# Fitting a nanobody to a DUF721 domain

A tyrosine stands out from one helix of the target, a DUF721 domain-containing protein from Barnesiella, offering a ring to lean against and a hydroxyl to hydrogen-bond. The binder is a nanobody. Nothing here has been assayed: all structures and effects on binding are a model's predictions.

Target sequence: MQRKETQSIGDILDEILQTQKLDIGLDGARARQAWQETMGEVVAQYTEQLSYEKGTLIVTLTSAILRNELFMCRSQIIQKLNDKIGRQTIQNIIFK

Starting nanobody: DVQLQESGGGSVQAGGSLTLSCTASGLGEPPLPDGWYRQAPGKERELIATIISEDRTKYKDSVQGRFIITRDNTGDNTKSTVTLQMNRLKPEDTAVYYCNTLDLRRLESTWGQGTRVTVSS

The predicted pose of the binder on its target:
């Protein structure tokens, strides 16, 4: 006799997908917030665009000098941002 | 560690001028974007001027055309002086002024202790 207390594989998969979907949606916001908190308002004045997609944070800067300097610190920035987020959300940063 | 020292505050009559200075030492290379903030009594601290290079500056509308930010990075890039020339001062410019620098080695902002500016009508 099969009881309804047993979840189907489809039900379990749906729950996992929904949880992962929420985490993915929040990762972009977490990455952008961590950037603002770490880099500060002065850098924000020179940030034209800040976007996140699948582990990559894309930062468009209006200053080539600032872009070059931040690129040289890219590994440190990734580590600091992920530490602030509390998980390995950012795997790469592209400076444009 | 980055160390910031602000100076140049004081009292002045409306219409007058003051020059604030912020000397940073222990900077990583090269100099980072710097900012001047101010905090008027009972208000939140606000960013009023930024500088990345001699020809890349930005100002809050309330000070545009009256305040001039410049930076001198003579010699060793581990030391710089950022200057805020304040002209045609108004009573509403009365505030404590702070400079701020991002320390690239720590990826942390460093603040000075603040310098008080009082503008009398």
């Amino acid at each position: 006799m099969q009881r309804k207390e047993t979840q189907s594989i489809g039900d379990i998969l749906d729950e996992i997908l929904q949880t992962q979907k929420l985490d993915i949606g929040l990762d972009g916001a977490r990455a952008r917030q961590a950037w603002q908190e770490t880099m500060g308002e002065v850098v924000a004045q020179y940030t034209e665009q800040l976007s996140y997609e699948k582990g990559t944070l894309i930062v468009t800067l209006t200053s080539a000098i600032l872009r070059n300097e931040l690129f040289m610190c890219r590994s440190q920035i990734i580590q600091k941002l992920n530490d602030k987020i509390g998980r390995q959300t950012i795997q790469n940063i592209i400076f444009k | 560690d980055v160390q910031l020292q602000e100076s140049g505050g004081g009292s002045v009559q409306a219409g007058g001028s003051l020059t604030l200075s912020c000397t940073a030492s222990g900077l990583g290379e090269p100099p980072l974007p710097d900012g001047w903030y101010r905090q008027a009594p009972g208000k939140e601290r606000e960013l009023i001027a930024t500088i990345i290079s001699e020809d890349r500056t930005k100002y809050k509308d309330s000070v545009q055309g009256r305040f001039i930010i410049t930076r001198d990075n003579t010699g060793d890039n581990t030391k710089s002086t950022v200057t805020l020339q304040m002209n045609r001062l108004k009573p509403e410019d009365t505030a404590v002024y702070y400079c701020n620098t991002l320390d690239l080695r720590r990826l942390e902002s460093t603040w000075g202790q603040g310098t008080r500016v009082t503008v009398s009508s």

Numbering runs sequentially along each chain, without an antibody scheme. Initially, the binder's CDR2 surrounds that tyrosine, Tyr46, while CDR3 lies against the target's Met39, Gln76, Ile77 and Lys80. Each mutant is built from and compared with the incumbent, the best design so far.

## 1. Position 102

With isoleucine in place of Leu102 in CDR3, predicted binding is weaker. Both isomers touch the target's Met39, but the binder's Ile52 loses the target's Ile65. Branching nearer the backbone may shift the fit, so leucine stays.

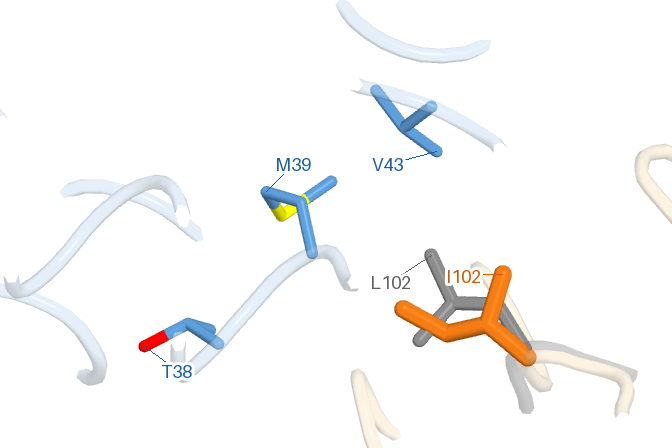
Isoleucine replacing Leu102 near the target's Met39, with the old side chain gray, the new one orange and target residues blue. In every panel, a dashed line is a polar contact in that particular model; the text counts only contacts that most of the models share.

## 2. Positions 35 and 52

Leucine in place of Gly35 (CDR1) and glutamate in place of Ile52 (CDR2) make the nanobody far less likely to bind, by the model. The mutant cannot be placed reliably. Ile52 normally meets the target's Tyr46, Ile65 and Leu66, a greasy patch that probably disfavors charge, though either substitution could be responsible.

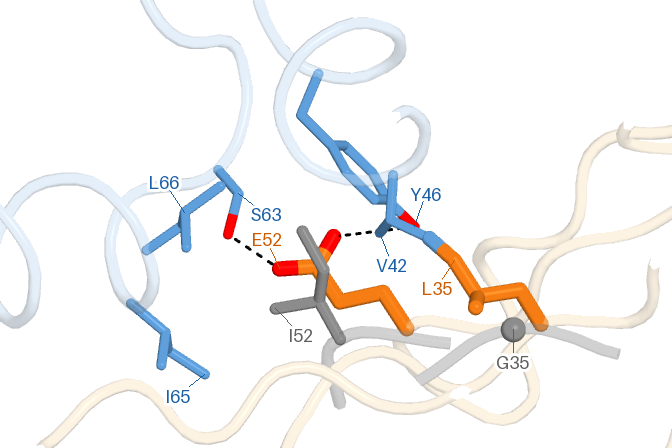
Glu52 and Leu35 with the target's Val42, Tyr46, Ile65 and Leu66.

## 3. Positions 30, 35, 51 and 57

This mutant has tyrosine in place of Pro30, glutamate for Gly35, arginine for Ile51 and aspartate for Thr57. Predicted binding is much weaker, with no dependable pose. The original residues only graze the target, so lost contacts explain little; new bulk and charge may disturb the nanobody itself.

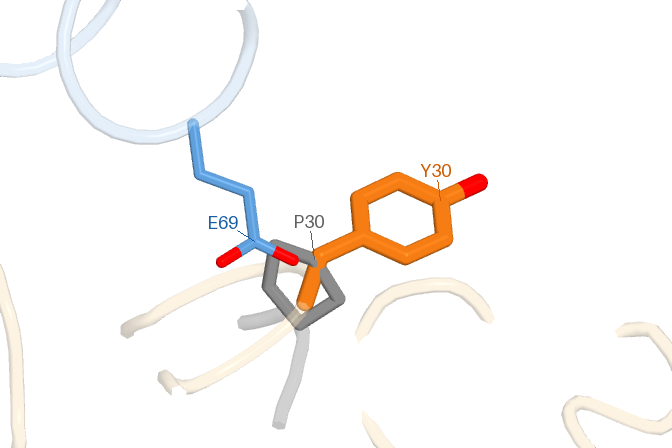
Tyrosine replacing Pro30 near the target's Glu69.

## 4. Positions 52, 57 and 58

Histidine in place of Ile52, arginine for Thr57 and leucine for Lys58 are predicted to weaken binding greatly. The complex's geometry becomes uncertain. All three positions border the target's Tyr46, which may not tolerate so much remodeling.

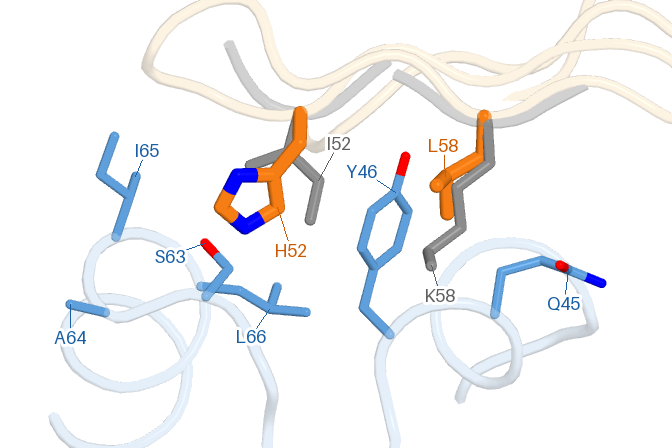
His52 and Leu58, overlaid on the incumbent's pose, near the target's Gln45, Tyr46 and Ile65.

## 5. Positions 30, 35, 105 and 108

With asparagine in place of Pro30, proline for Gly35, serine for Arg105 and asparagine for Glu108, the model finds binding far less likely. No convincing arrangement emerges. Proline could strain the backbone, and asparagine cannot reproduce Glu108's salt bridge to the target's Lys80.

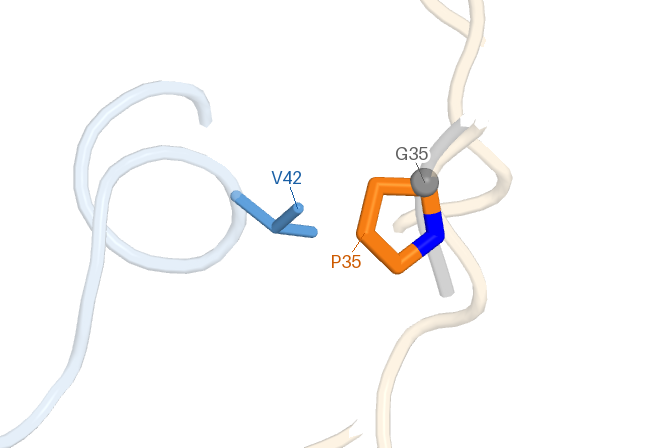
Proline replacing Gly35, overlaid on the incumbent's pose, near the target's Val42.

## 6. Positions 30 and 107

Lysine in place of Pro30 and valine in place of Leu107 are predicted to strengthen binding. Lys30 rests against the target's Glu69, plausibly helped by opposite charge. Val107 gives up the target's Met39 but keeps Gln76, Ile77 and Lys80. The pair enters the incumbent, sharing the credit.

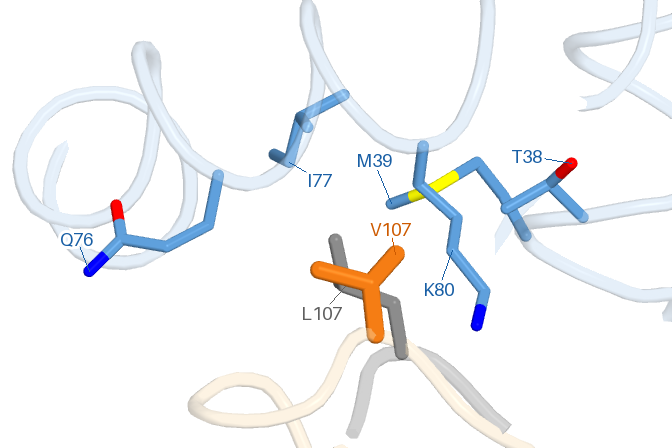
Valine replacing Leu107 near the target's Met39, Gln76, Ile77 and Lys80.

## 7. Position 56

With threonine in place of Arg56 in CDR2, predicted binding is stronger. Threonine still touches the target's Tyr46, although arginine's hydrogen bonds to that residue and to the target's Thr62 backbone disappear. Perhaps a short side chain costs less to immobilize. Thr56 is carried forward.

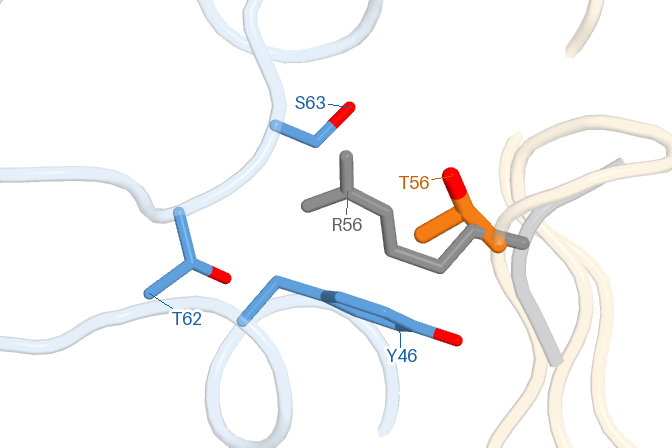
Threonine replacing Arg56 near the target's Tyr46 and Thr62.

## 8. Position 108

Tryptophan in place of Glu108 in CDR3 is predicted to weaken binding. The salt bridge to the target's Lys80 goes, and the large ring finds no lasting contact to compensate. Glutamate stays.

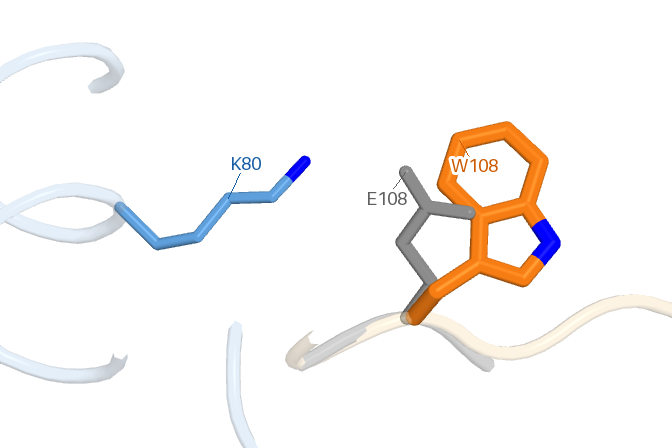
Tryptophan replacing Glu108 near the target's Lys80.

## 9. Positions 34, 52, 53 and 57

Glycine in place of Asp34, threonines for Ile52 and Ser53, and alanine for Thr57 make predicted binding much weaker. Thr52 stays with the target's Tyr46 but leaves Ile65 and Leu66. Thr53 reaches that Ile65 and new hydrogen bonds form, yet these apparently cannot replace a nonpolar anchor. The binder's Thr56 also slips off the tyrosine.

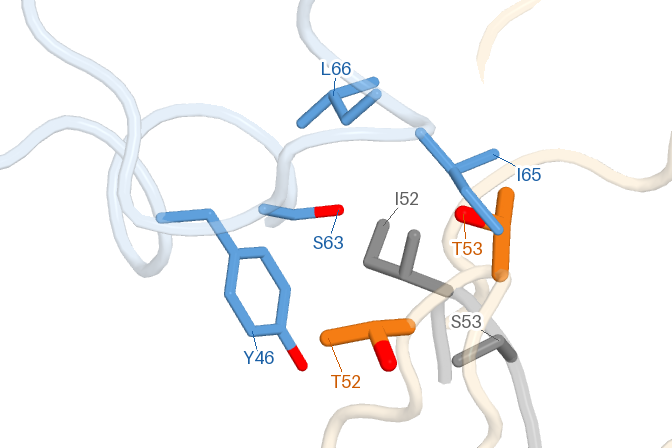
Thr52 and Thr53 with the target's Tyr46, Ile65 and Leu66.

## 10. Positions 34, 52 and 109

With threonine in place of Asp34, valine for Ile52 and glutamine for Ser109, the nanobody is more likely to bind, by the model. Valine, shaped like threonine but nonpolar, keeps the target's Tyr46, Ile65 and Leu66. Gln109 hydrogen-bonds to the target's Glu37 backbone, and the binder's Leu104 gains the target's Cys73. Thr34 remains peripheral. All three substitutions are kept.

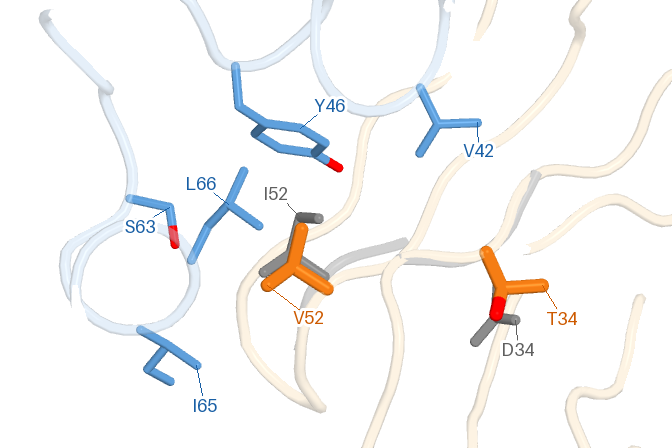
Val52 and Thr34 with the target's Val42, Tyr46, Ile65 and Leu66.

## 11. Positions 35, 58 and 105

Leucine in place of Gly35, asparagine for Lys58 and tyrosine for Arg105 are predicted to weaken binding sharply. Leu35 presses against the target's Val42, seemingly displacing the binder's framework Leu47. The shorter Asn58 scarcely reaches the target's Gln45 and Tyr46, where lysine lay snugly. Tyr105 adds little contact.

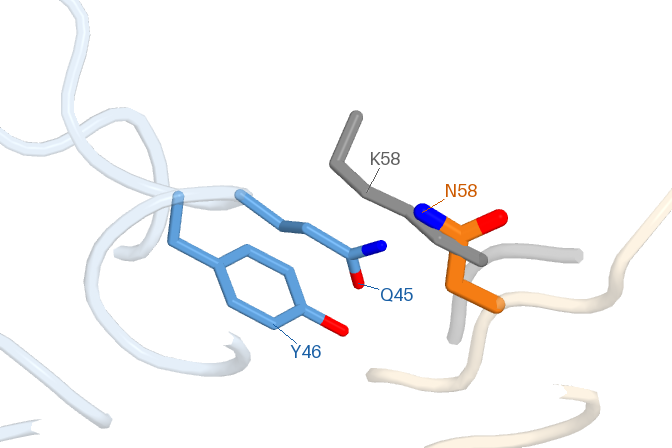
Asparagine replacing Lys58 near the target's Gln45 and Tyr46.

## 12. Positions 35, 100 and 107

Given phenylalanine in place of Gly35, tryptophan for Asn100 and serine for Val107, the model rates binding far less likely. The pose is unresolved. Two large rings may crowd the target's Val42, while serine offers its Ile77 little nonpolar surface.

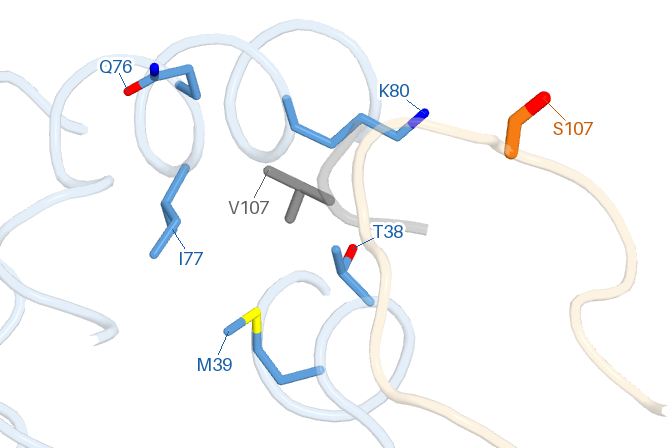
Serine replacing Val107, overlaid on the incumbent's pose, near the target's Gln76, Ile77 and Lys80.

## 13. Positions 53, 102 and 104

With asparagine in place of Ser53, tyrosine for Leu102 and methionine for Leu104, predicted binding is weaker. Asn53 meets the target's Ile65, and Tyr102 hydrogen-bonds to its Thr38 backbone. Those gains may be outweighed: Met104 keeps the target's Cys73 but loses Glu69 and Leu70, and the binder's Gln109 loses its hydrogen bond.

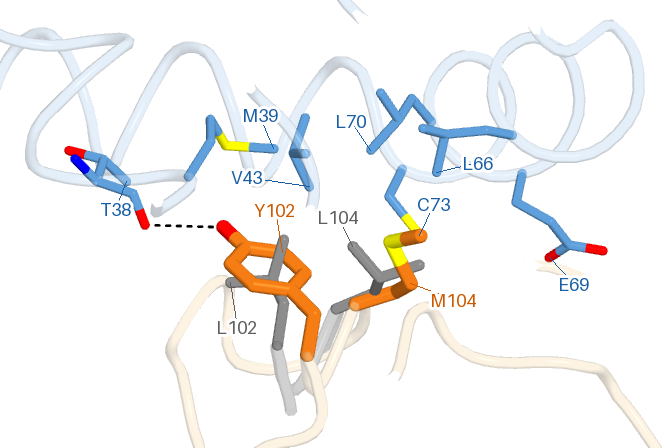
Met104 and Tyr102 with the target's Thr38, Met39, Glu69, Leu70 and Cys73.

## 14. Positions 56 and 107

Leucine in place of Thr56 and histidine in place of Val107 make predicted binding much weaker. Leu56 holds the target's Tyr46 and adds Ser63, while His107 keeps valine's partners. The binder's Leu104 leaves the target's Cys73, but the contacts hardly explain so large a drop.

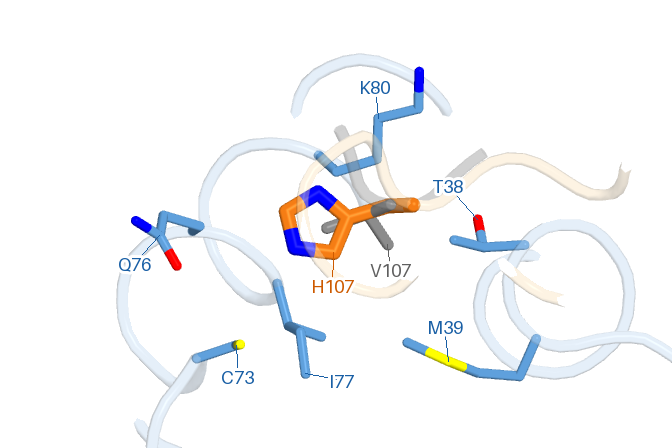
Histidine replacing Val107 near the target's Gln76, Ile77 and Lys80.

## 15. Positions 50, 53, 56 and 104

Aspartate in place of Thr50, threonine for Ser53, serine for Thr56 and tyrosine for Leu104 leave predicted binding about the same. Asp50 still hydrogen-bonds to the target's Tyr46 but no longer nestles against it, whereas Ser56 adds a backbone hydrogen bond there. Thr53 reaches the target's Ile65, and Tyr104 trades the target's Cys73 for Leu66. Gains and losses may cancel, and the incumbent stands.

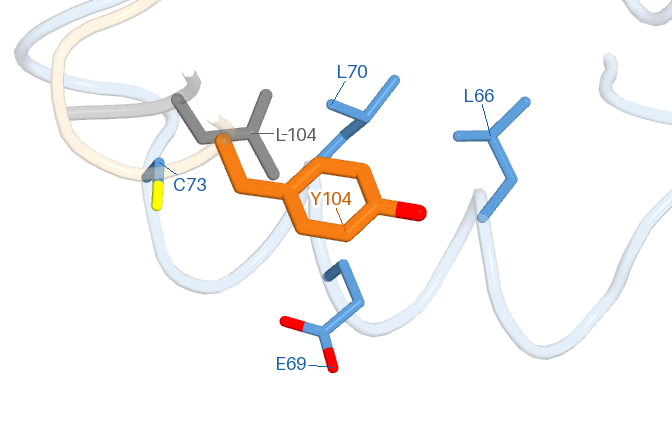
Tyrosine replacing Leu104 near the target's Leu66, Glu69, Leu70 and Cys73.

## 16. Positions 29, 32, 53 and 104

Serine in place of Glu29, alanine for Leu32, glycine for Ser53 and isoleucine for Leu104 are predicted to strengthen binding. Ile104 preserves contact with the target's Glu69, Leu70 and Cys73; the other three have little or none. The binder's Thr56 and Gln109 gain hydrogen bonds to the target's Tyr46 and Thr38, respectively, suggesting subtle reseating. Its Glu108 loses the salt bridge, which therefore seems dispensable here. All four substitutions are kept.

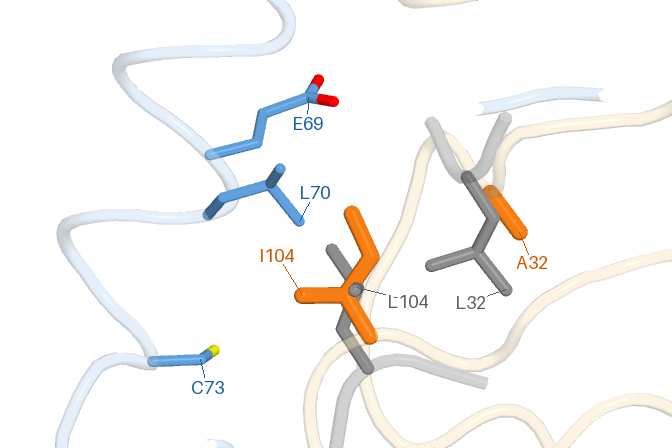
Ile104 and Ala32, shown with the target's Glu69, Leu70 and Cys73.

## 17. Position 51

With aspartate in place of Ile51 in CDR2, predicted binding is essentially unchanged. Either residue only brushes the target's Tyr46, which may explain the tolerance. The binder's Glu54 gains the target's Ile65, but the incumbent remains.

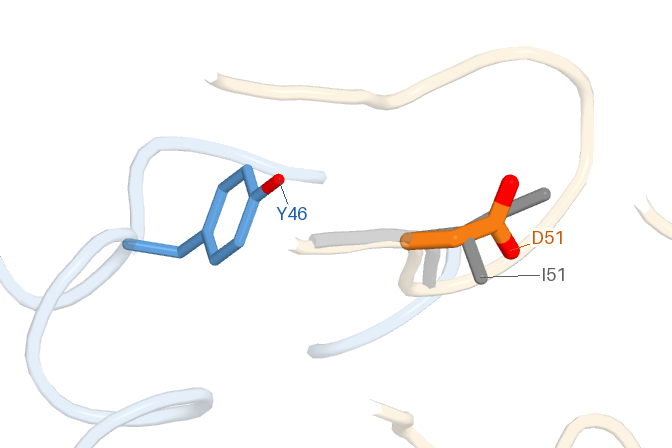
Aspartate replacing Ile51 near the target's Tyr46.

## What the predictions favor

The best design is mutant 16, which also inherits the substitutions of mutants 6, 7 and 10. Its interface is modelled confidently, and its predicted binding is much stronger than the starting nanobody's.

Final nanobody: DVQLQESGGGSVQAGGSLTLSCTASGLGSKPAPTGWYRQAPGKERELIATIVGEDTTKYKDSVQGRFIITRDNTGDNTKSTVTLQMNRLKPEDTAVYYCNTLDIRRVEQTWGQGTRVTVSS

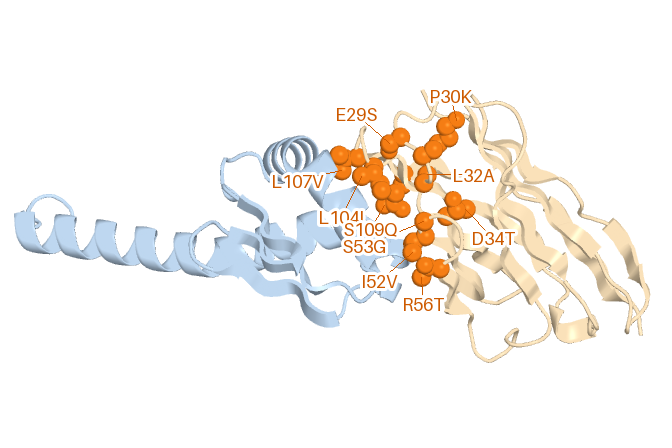
The final complex, with the target pale blue, the binder pale orange and side chains that differ from the start as orange spheres.

The predictions favor enclosing the target's Tyr46 with the binder's hydrogen-bonding Thr50, compact Thr56, long Lys58 and a branched nonpolar residue at 52 that also reaches the target's Leu66. Framework Tyr37 and Leu47 adjoin the target's Glu41.

In CDR3, they favor modest aliphatic side chains: Leu102 on the target's Met39, Ile104 on its Glu69, Leu70 and Cys73, and Val107 on its Gln76, Ile77 and Lys80. The binder's Gln109 supplies hydrogen bonds to the target's backbone at Glu37 and Thr38.

They argue against isoleucine at binder position 102 and tryptophan at 108. Replacing Gly35 or Thr57, or putting polar residues at 52 or 107, always accompanies much weaker predicted binding, though none of these substitutions is tested alone.